# A helical minibinder against Bacillus FtsK

A tyrosine stands at the start of a helix in the Bacillus cell division protein FtsK, offering a binder both an aromatic ring and a stretch of backbone. Nearby lie polar and charged helical surfaces and a loop bearing a leucine. The structures and effects described here are computational predictions, judged at the binding interface, and none is measured.

Target sequence: MISSQTEEIIEIIYESAKQFVIEQQKVSVSFLQRRFRIGYTVAATIVDRLEEEGIVGPANVNLHPRDVLVKE

Starting binder sequence: MTKEEIAEELHEAGNKNFAINEDLEAGKFVSIEEPLKLLDKLKKLAKKSKDKLQKKRIKMLAAEVVADEYIQESFSKEQIEIAFKYARAVINV

Backbone model:
Amino acid sequence: MISSQTEEIIEIIYESAKQFVIEQQKVSVSFLQRRFRIGYTVAATIVDRLEEEGIVGPANVNLHPRDVLVKE
Amino acid sequence: MTKEEIAEELHEAGNKNFAINEDLEAGKFVSIEEPLKLLDKLKKLAKKSKDKLQKKRIKMLAAEVVADEYIQESFSKEQIEIAFKYARAVINV
């Protein structure tokens, strides 16, 4: 269960994170941690939501980086 | 372990992976044993987790550990293949 504080942080930065991923055409949890100076759980939740929205593909079973499904 | 205890261990593991990546980016020496140890911990956590979404998060981190560009750039092909084997073990839990 995600805390209400975590939800507030995500709501503040989600659209910026989405724009950044689309612009950079790459995504990882650590990539977001670095860009937005956030911890693992917040960054991982953002990636989950990007996947749910169709911005990025699922975690790749062949261990390559996730696809970014939306072009700039 | 409770779901909450596993979640805390996962949070710490994710931040440890980030710290490894920071060290590699800075040009610091990191033994391949550090990411391998992390992956083995994730395997144990995945086996303990009873929550489908939590298992998915643990497996996501395992994929992240080996897919990271600093890991790929910093270790030999042979070392990376060992790390992939460890990550697949997590994914297949």

At the start, binder Leu10 and Leu61 rest against that tyrosine, target Tyr40. The binder's first helix also meets target Gln33 and Arg34, while its third and fifth helices reach target Leu63. Each candidate is made from the parent, the best design so far, and is compared with it. All edits are to the binder.

## The tyrosine and the leucine loop

The first candidate has valine in place of Leu61, which lies against target Tyr40, and tryptophan in place of Ala63, which grazes target Leu63. When you put both into the binder, predicted affinity falls sharply. No reliable bound arrangement emerges. Valine may be too short for the ring, or tryptophan too large for the loop, but their effects cannot be separated.

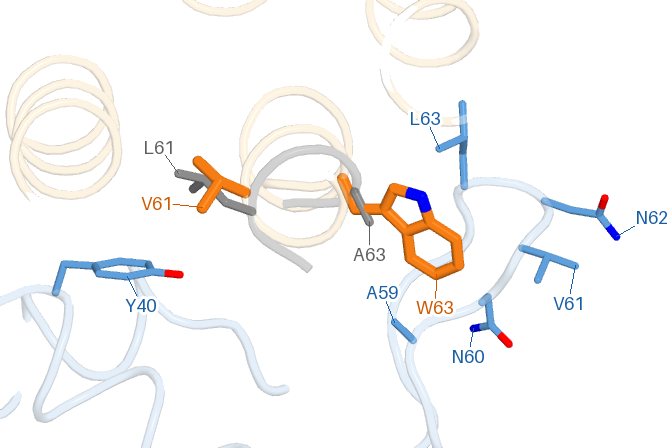
Tryptophan in place of Ala63 and valine in place of Leu61 near target Tyr40 and Leu63, with old side chains gray, new ones orange and target residues blue. Only one of the repeated predictions is pictured each time, with dashes for its possible hydrogen bonds; some don't hold up in repeat predictions, and the text doesn't count them.

The next has isoleucine in place of both Asn21, which brushes target Ser30 and Arg34, and Ala63, at the edge of target Leu63. As modelled, the pair is a large gain for binding, and this candidate becomes the parent. Binder Ile21 remains peripheral, whereas Ile63 settles against target Asn60 and Leu63, and binder Glu64 gains a hydrogen bond to target Ser28. Better filling of the space beside the loop is a plausible reason, though either edit could contribute.

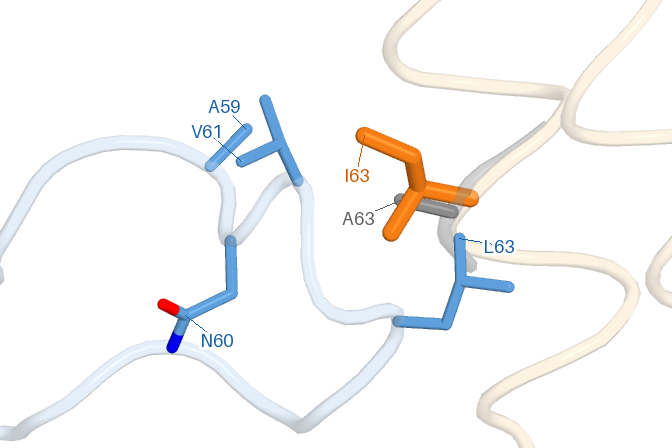
Isoleucine in place of Ala63, beside target Ala59, Asn60, Val61 and Leu63.

## Across the target's helical face

Aspartate in place of Glu64 comes with histidine in place of Arg88. The glutamate hydrogen-bonds to target Ser28 and Ser30 and the backbone of Val29 and Ser30; the arginine bonds to the backbone of target Val61 and leans on Leu63. With these edits in place, predicted binding falls. Binder Asp64 only skims target Val29, and binder His88 keeps the leucine contact without the hydrogen bond. Both replacements probably lack reach.

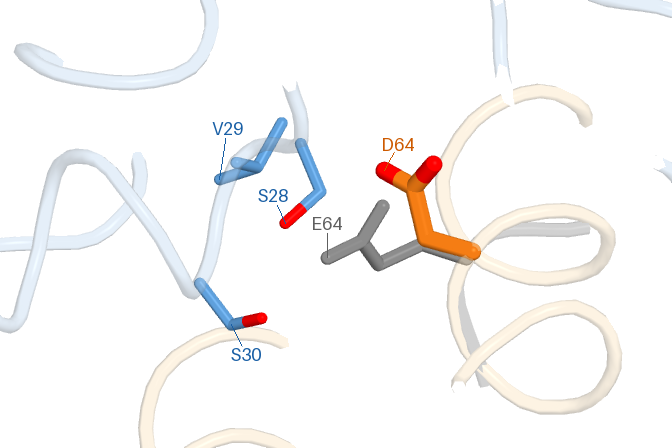
Aspartate in place of Glu64, beside target Ser28, Val29 and Ser30.

Phenylalanine in place of Leu61 alters the third helix's contact with target Tyr40. The binder bearing it is predicted to underperform the parent by a wide margin. It cannot be placed on the target with confidence. Aromatic rings often pair well, but this space may suit only something close to leucine's shape.

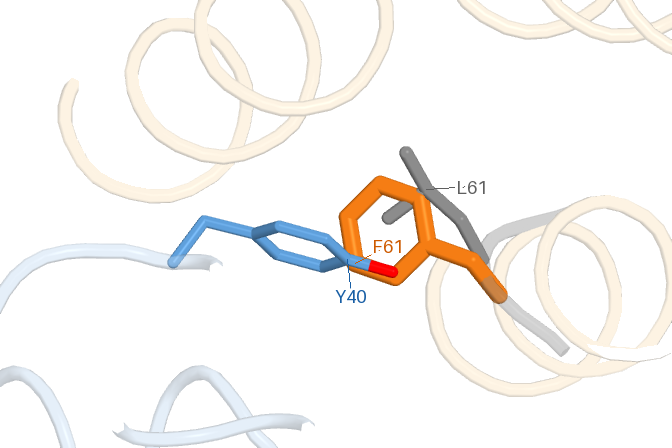
Phenylalanine in place of Leu61, beside target Tyr40.

Another candidate has phenylalanine in place of Arg57, which touches target Ala44 and forms a salt bridge with Asp48, and glutamate in place of Tyr70, which grazes target Arg34. When you make both edits, computed affinity falls. Binder Phe57 contacts target Met1, Ala44, Thr45 and Asp48, and binder Lys56 takes over the salt bridge, but binder Glu64 loses its bonds to target Ser28 and Ser30. The binder may be shifting toward the new contacts at the expense of the old.

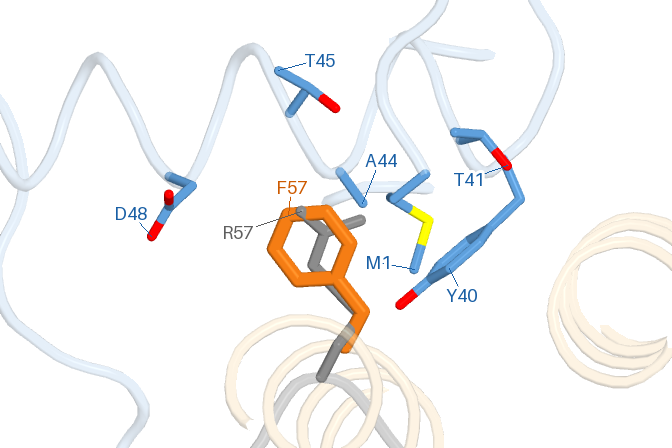
Phenylalanine in place of Arg57, among target Met1, Ala44, Thr45 and Asp48.

Serine in place of Gly14, which sits lightly against target Gln33 and Tyr40, accompanies glutamine in place of Glu69, the salt-bridge partner of target Lys26. In the prediction, this is a large loss for binding. Binder Ser14 presses on the tyrosine, while binder Leu10, His11 and Asn15 lose their respective contacts with target Tyr40, Thr41 and Gln33. The added side chain may wedge the first helix away, although the salt bridge also gives way to a hydrogen bond from binder Gln69.

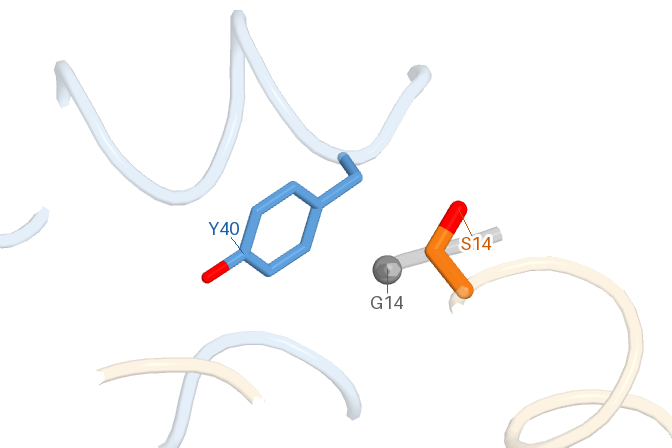
Serine in place of Gly14, beside target Tyr40.

Asparagine in place of Arg57 changes only the residue that meets target Ala44 and Asp48. With this edit in place, modelled binding falls. Binder Asn57 merely brushes target Tyr40, the salt bridge disappears, and binder Leu10 and Glu64 lose contacts too. Arginine's length and positive charge seem to suit this acidic spot, and neither replacement offers that combination.

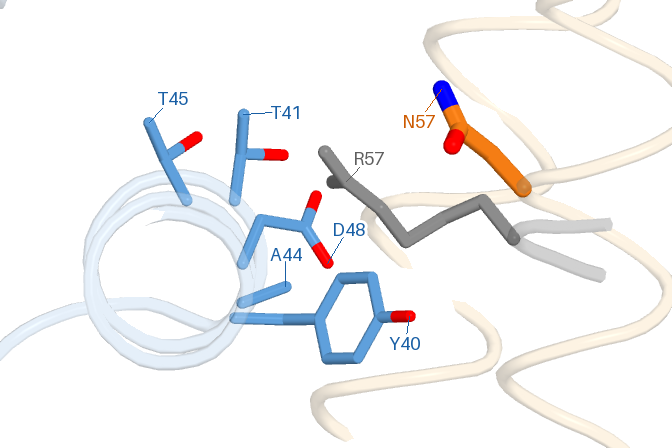
Asparagine in place of Arg57, near target Tyr40, Ala44 and Asp48.

## Along the binder's first helix

Histidine in place of Asn15 exchanges an amide that hydrogen-bonds to target Gln33 and the backbone of target Tyr40. The binder bearing it is expected to perform far below the parent. No dependable complex is obtained. A small amide can donate and accept hydrogen bonds at once, and the bulkier ring probably cannot match its geometry.

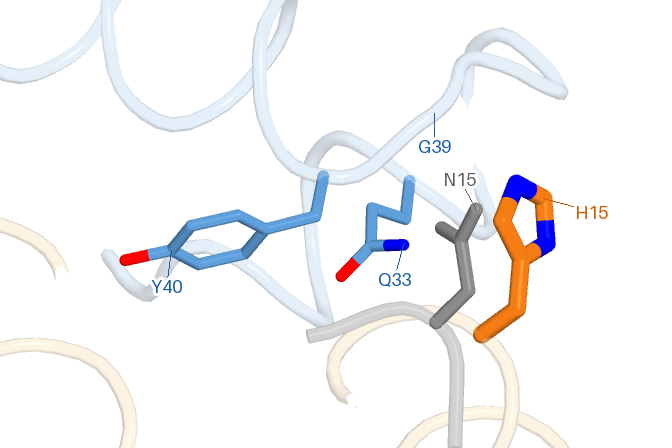
Histidine in place of Asn15, beside target Gln33, Gly39 and Tyr40.

Next come phenylalanine in place of Leu10, which rests on target Tyr40, and aspartate in place of Glu25, which pairs with target Arg34. When you introduce the two, predicted affinity drops steeply. The binder's position becomes too uncertain for contacts to be read. Crowding at the tyrosine would echo the result at binder position 61, but this candidate alone cannot assign blame.

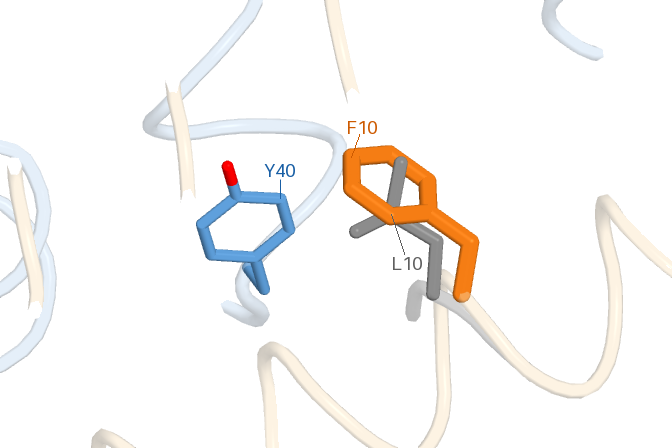
Phenylalanine in place of Leu10, beside target Tyr40.

Glutamine in place of Phe18, whose ring covers target Ser30, Gln33 and Arg34, is paired with histidine in place of Asp68, a loop residue just touching target Ser30. The computed result is a heavy loss for binding. Again there is no trustworthy bound structure. Even polar target residues have carbon stretches that a nonpolar partner can cover, and glutamine may do this poorly, though the histidine could also be responsible.

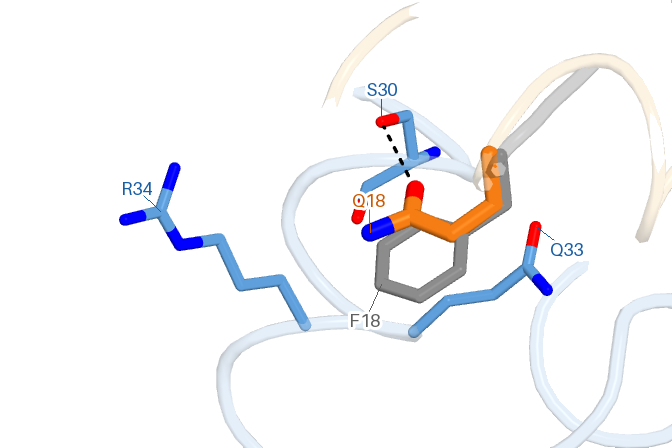
Glutamine in place of Phe18, beside target Ser30, Gln33 and Arg34.

## The leucine loop and its neighbours

One candidate combines methionine in place of Ile21, on the fringe of target Ser30 and Arg34, with glutamine in place of Arg88, which meets target Leu63 and the backbone of Val61. With both in place, predicted binding declines. Binder Met21 stays marginal, while binder Gln88 loses the hydrogen bond and scarcely reaches the loop. As with histidine at this position, a shorter side chain may be the trouble, but neither edit is tested alone.

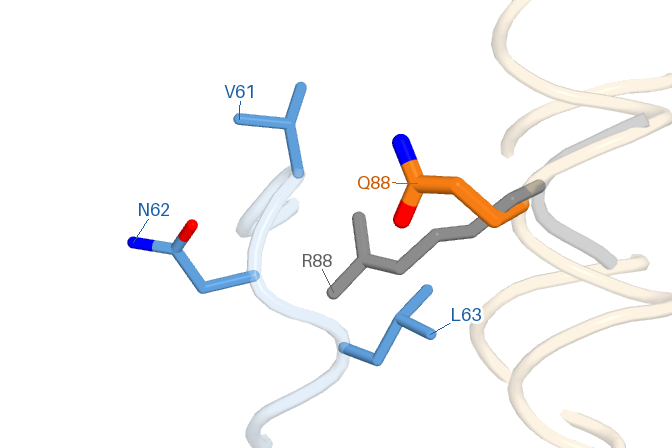
Glutamine in place of Arg88, beside target Val61, Asn62 and Leu63.

Lysine in place of Phe84 changes a fifth-helix residue that lies against target Leu63. The binder bearing it is predicted to outperform the parent, and the edit is carried forward. Lysine keeps the leucine contact, while binder Glu64 loses its bond to target Ser28, so the contacts do not explain the gain. Perhaps lysine's carbon chain supplies enough packing while its charged tip is at home in water.

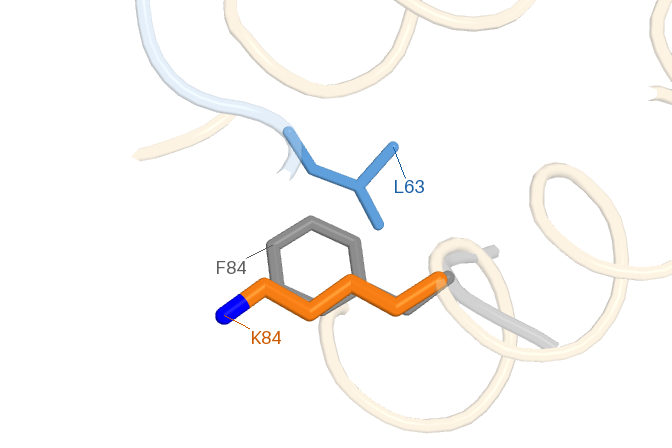
Lysine in place of Phe84, beside target Leu63.

Isoleucine in place of Glu22, here in slight contact with target Arg34, comes with glycine in place of Ala67, which nestles against target His64 and Pro65. When you put these into the binder, modelled affinity falls. Binder Ile22 remains peripheral, and binder Gly67 only grazes target Leu63 and Pro65. Glycine removes a packing methyl group and can loosen a helix, though losing a negative charge near the arginine may matter too.

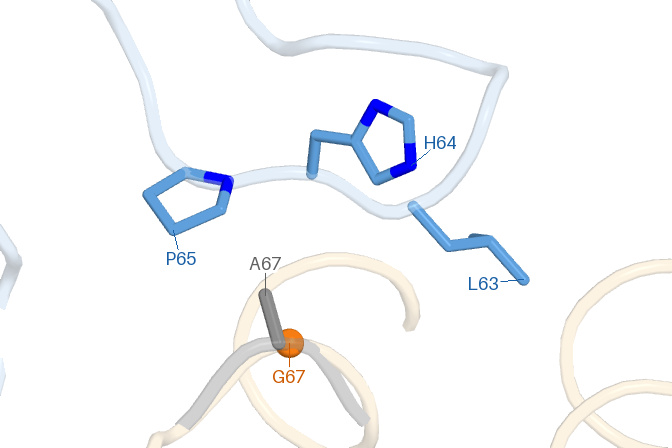
Glycine in place of Ala67, near target Leu63, His64 and Pro65.

## The acidic side chains and the packing around them

Aspartate in place of Glu64 now appears alone, where the parent's glutamate lies against target Ser28 and Val29 and bonds to the backbone of Val29 and Ser30. As predicted, the edit is a loss for binding. Only a faint contact with target Val29 survives. Since the charge is unchanged, glutamate's extra methylene is probably what brings the carboxylate within reach of the backbone.

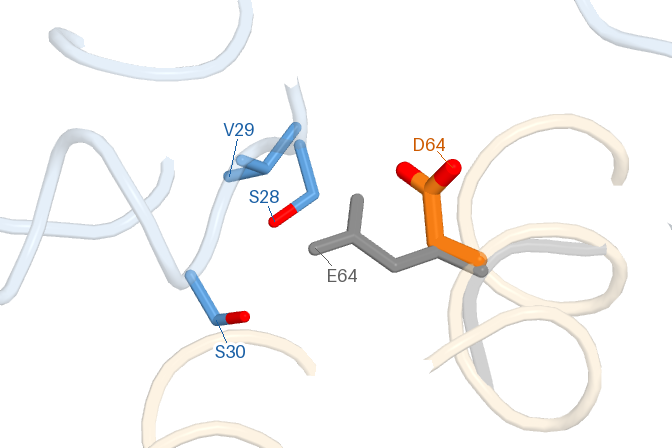
Aspartate in place of Glu64, near target Ser28, Val29 and Ser30.

Aspartate in place of Glu25, the partner of target Arg34, is joined by alanine in place of Met60, which rests on target Ala44 and Val47. With these in place, computed binding rises, and the candidate becomes the parent. Binder Asp25 keeps the salt bridge, while binder Ala60 just brushes target Ala59 and Arg66. Removing bulk may let the third helix seat better, although the contacts offer no clear cause and the credit cannot be divided.

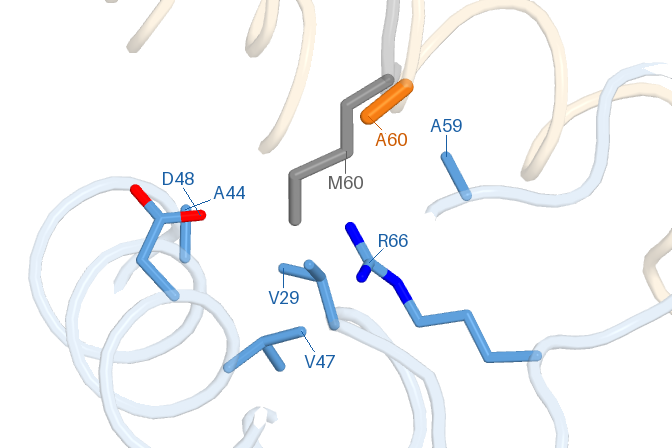
Alanine in place of Met60, near target Ala44, Val47, Ala59 and Arg66.

The next candidate has aspartate in place of Glu22, now salt-bridged to target Arg34, and tryptophan in place of Ala87, which skims target Leu63. The binder bearing both is predicted to fall far short of the parent. Binder Asp22 makes no lasting contact. Binder Trp87 lies against target Val61 and Leu63, but binder Ala67 leaves target His64 and Pro65, and binder Glu64 loses a bond to target Ser30. The large ring may displace its neighbours.

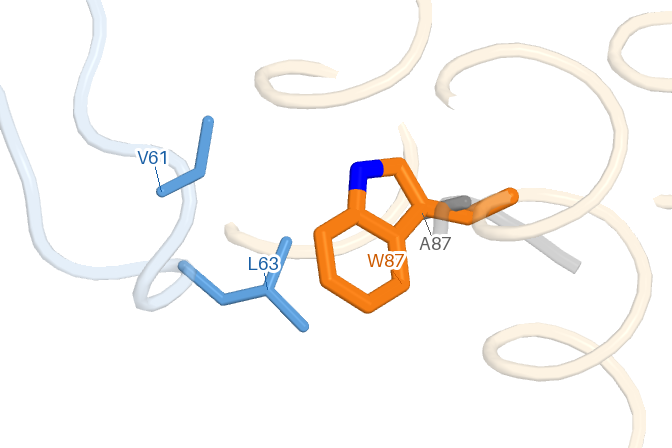
Tryptophan in place of Ala87, beside target Val61 and Leu63.

Tryptophan in place of Gly14, close to target Gln33 and Tyr40, accompanies asparagine in place of Glu64, which grips target Ser28 through Ser30. When you make these edits, expected affinity plunges. No convincing complex remains. Either edit could be responsible, since tryptophan is far larger than the serine tried at position 14, and asparagine is as short as aspartate.

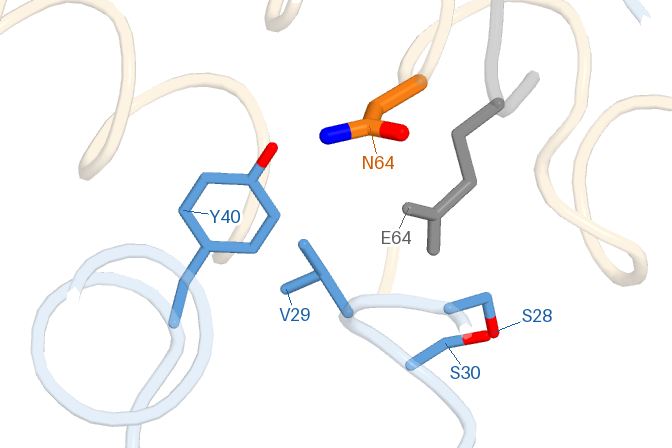
Asparagine in place of Glu64, near target Ser28, Val29, Ser30 and Tyr40.

Tryptophan in place of Ala87, at the margin of target Leu63, is then made by itself. In the model, it is a loss for binding. The ring again covers target Val61 and Leu63, but binder Ile63 loses that leucine and binder Glu64 loses its bonds to target Ser30. Added bulk apparently disturbs the existing fit. The steeper fall with binder Asp22 present suggests that shortening Glu22 has its own cost.

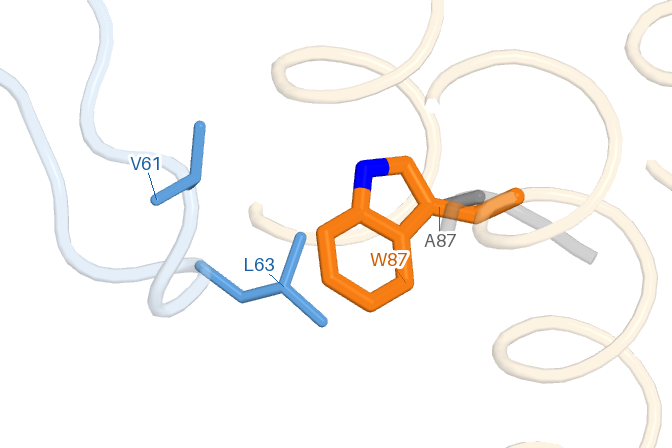
Tryptophan in place of Ala87, near target Val61 and Leu63.

Leucine in place of Phe18, which covers target Ser30, Gln33 and Arg34, comes with glutamate in place of Asp25, which pairs with that arginine. With both in place, predicted binding stays about level, and the parent is kept. Binder Leu18 still covers target Gln33 and Arg34, and binder Glu25 holds its salt bridge while Glu22 loses its own. Unless the edits offset each other, position 18 accepts another nonpolar residue and position 25 accepts either acid.

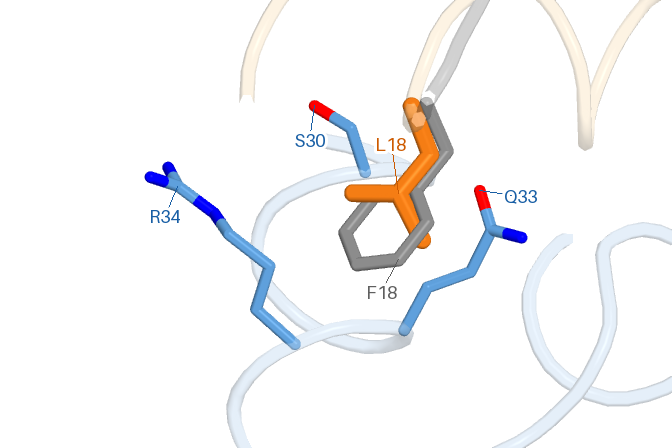
Leucine in place of Phe18, beside target Ser30, Gln33 and Arg34.

## The whole interface

The best design carries isoleucine in place of both Asn21 and Ala63, aspartate in place of Glu25, alanine in place of Met60 and lysine in place of Phe84. It is predicted to bind far better than the start, and its interface is modelled with confidence.

Final binder sequence: MTKEEIAEELHEAGNKNFAIIEDLDAGKFVSIEEPLKLLDKLKKLAKKSKDKLQKKRIKALAIEVVADEYIQESFSKEQIEIAKKYARAVINV

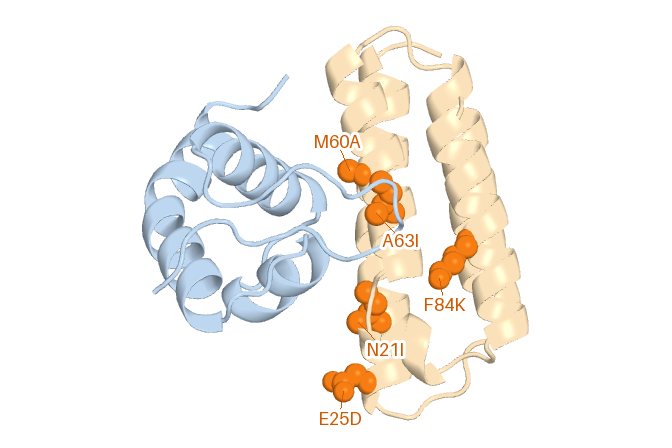
The final complex, with the target pale blue, the binder pale orange and side chains that differ from the start as orange spheres.

Around target Tyr40, the predictions favor a close fit: leucines at binder positions 10 and 61, glycine at 14 and asparagine at 15. They favor a glutamate at binder position 64, long enough to reach the backbone of target Val29 and Ser30, and an arginine at binder position 57, opposite target Asp48. Target Arg34 is best met by a nonpolar binder residue at 18, glutamate at 22 and either acid at 25, while target Lys26 pairs with binder Glu69.

Along the loop bearing target Leu63, the favored binder residues are Ile63, Ala67, Lys84 and Arg88, with small alanines at 60 and 87. Several of these preferences rest on paired edits and are less certain. The predictions argue against adding bulk beside the tyrosine, shortening side chains that reach for the target's backbone, and adding large rings that win local contacts while hydrogen bonds are lost elsewhere.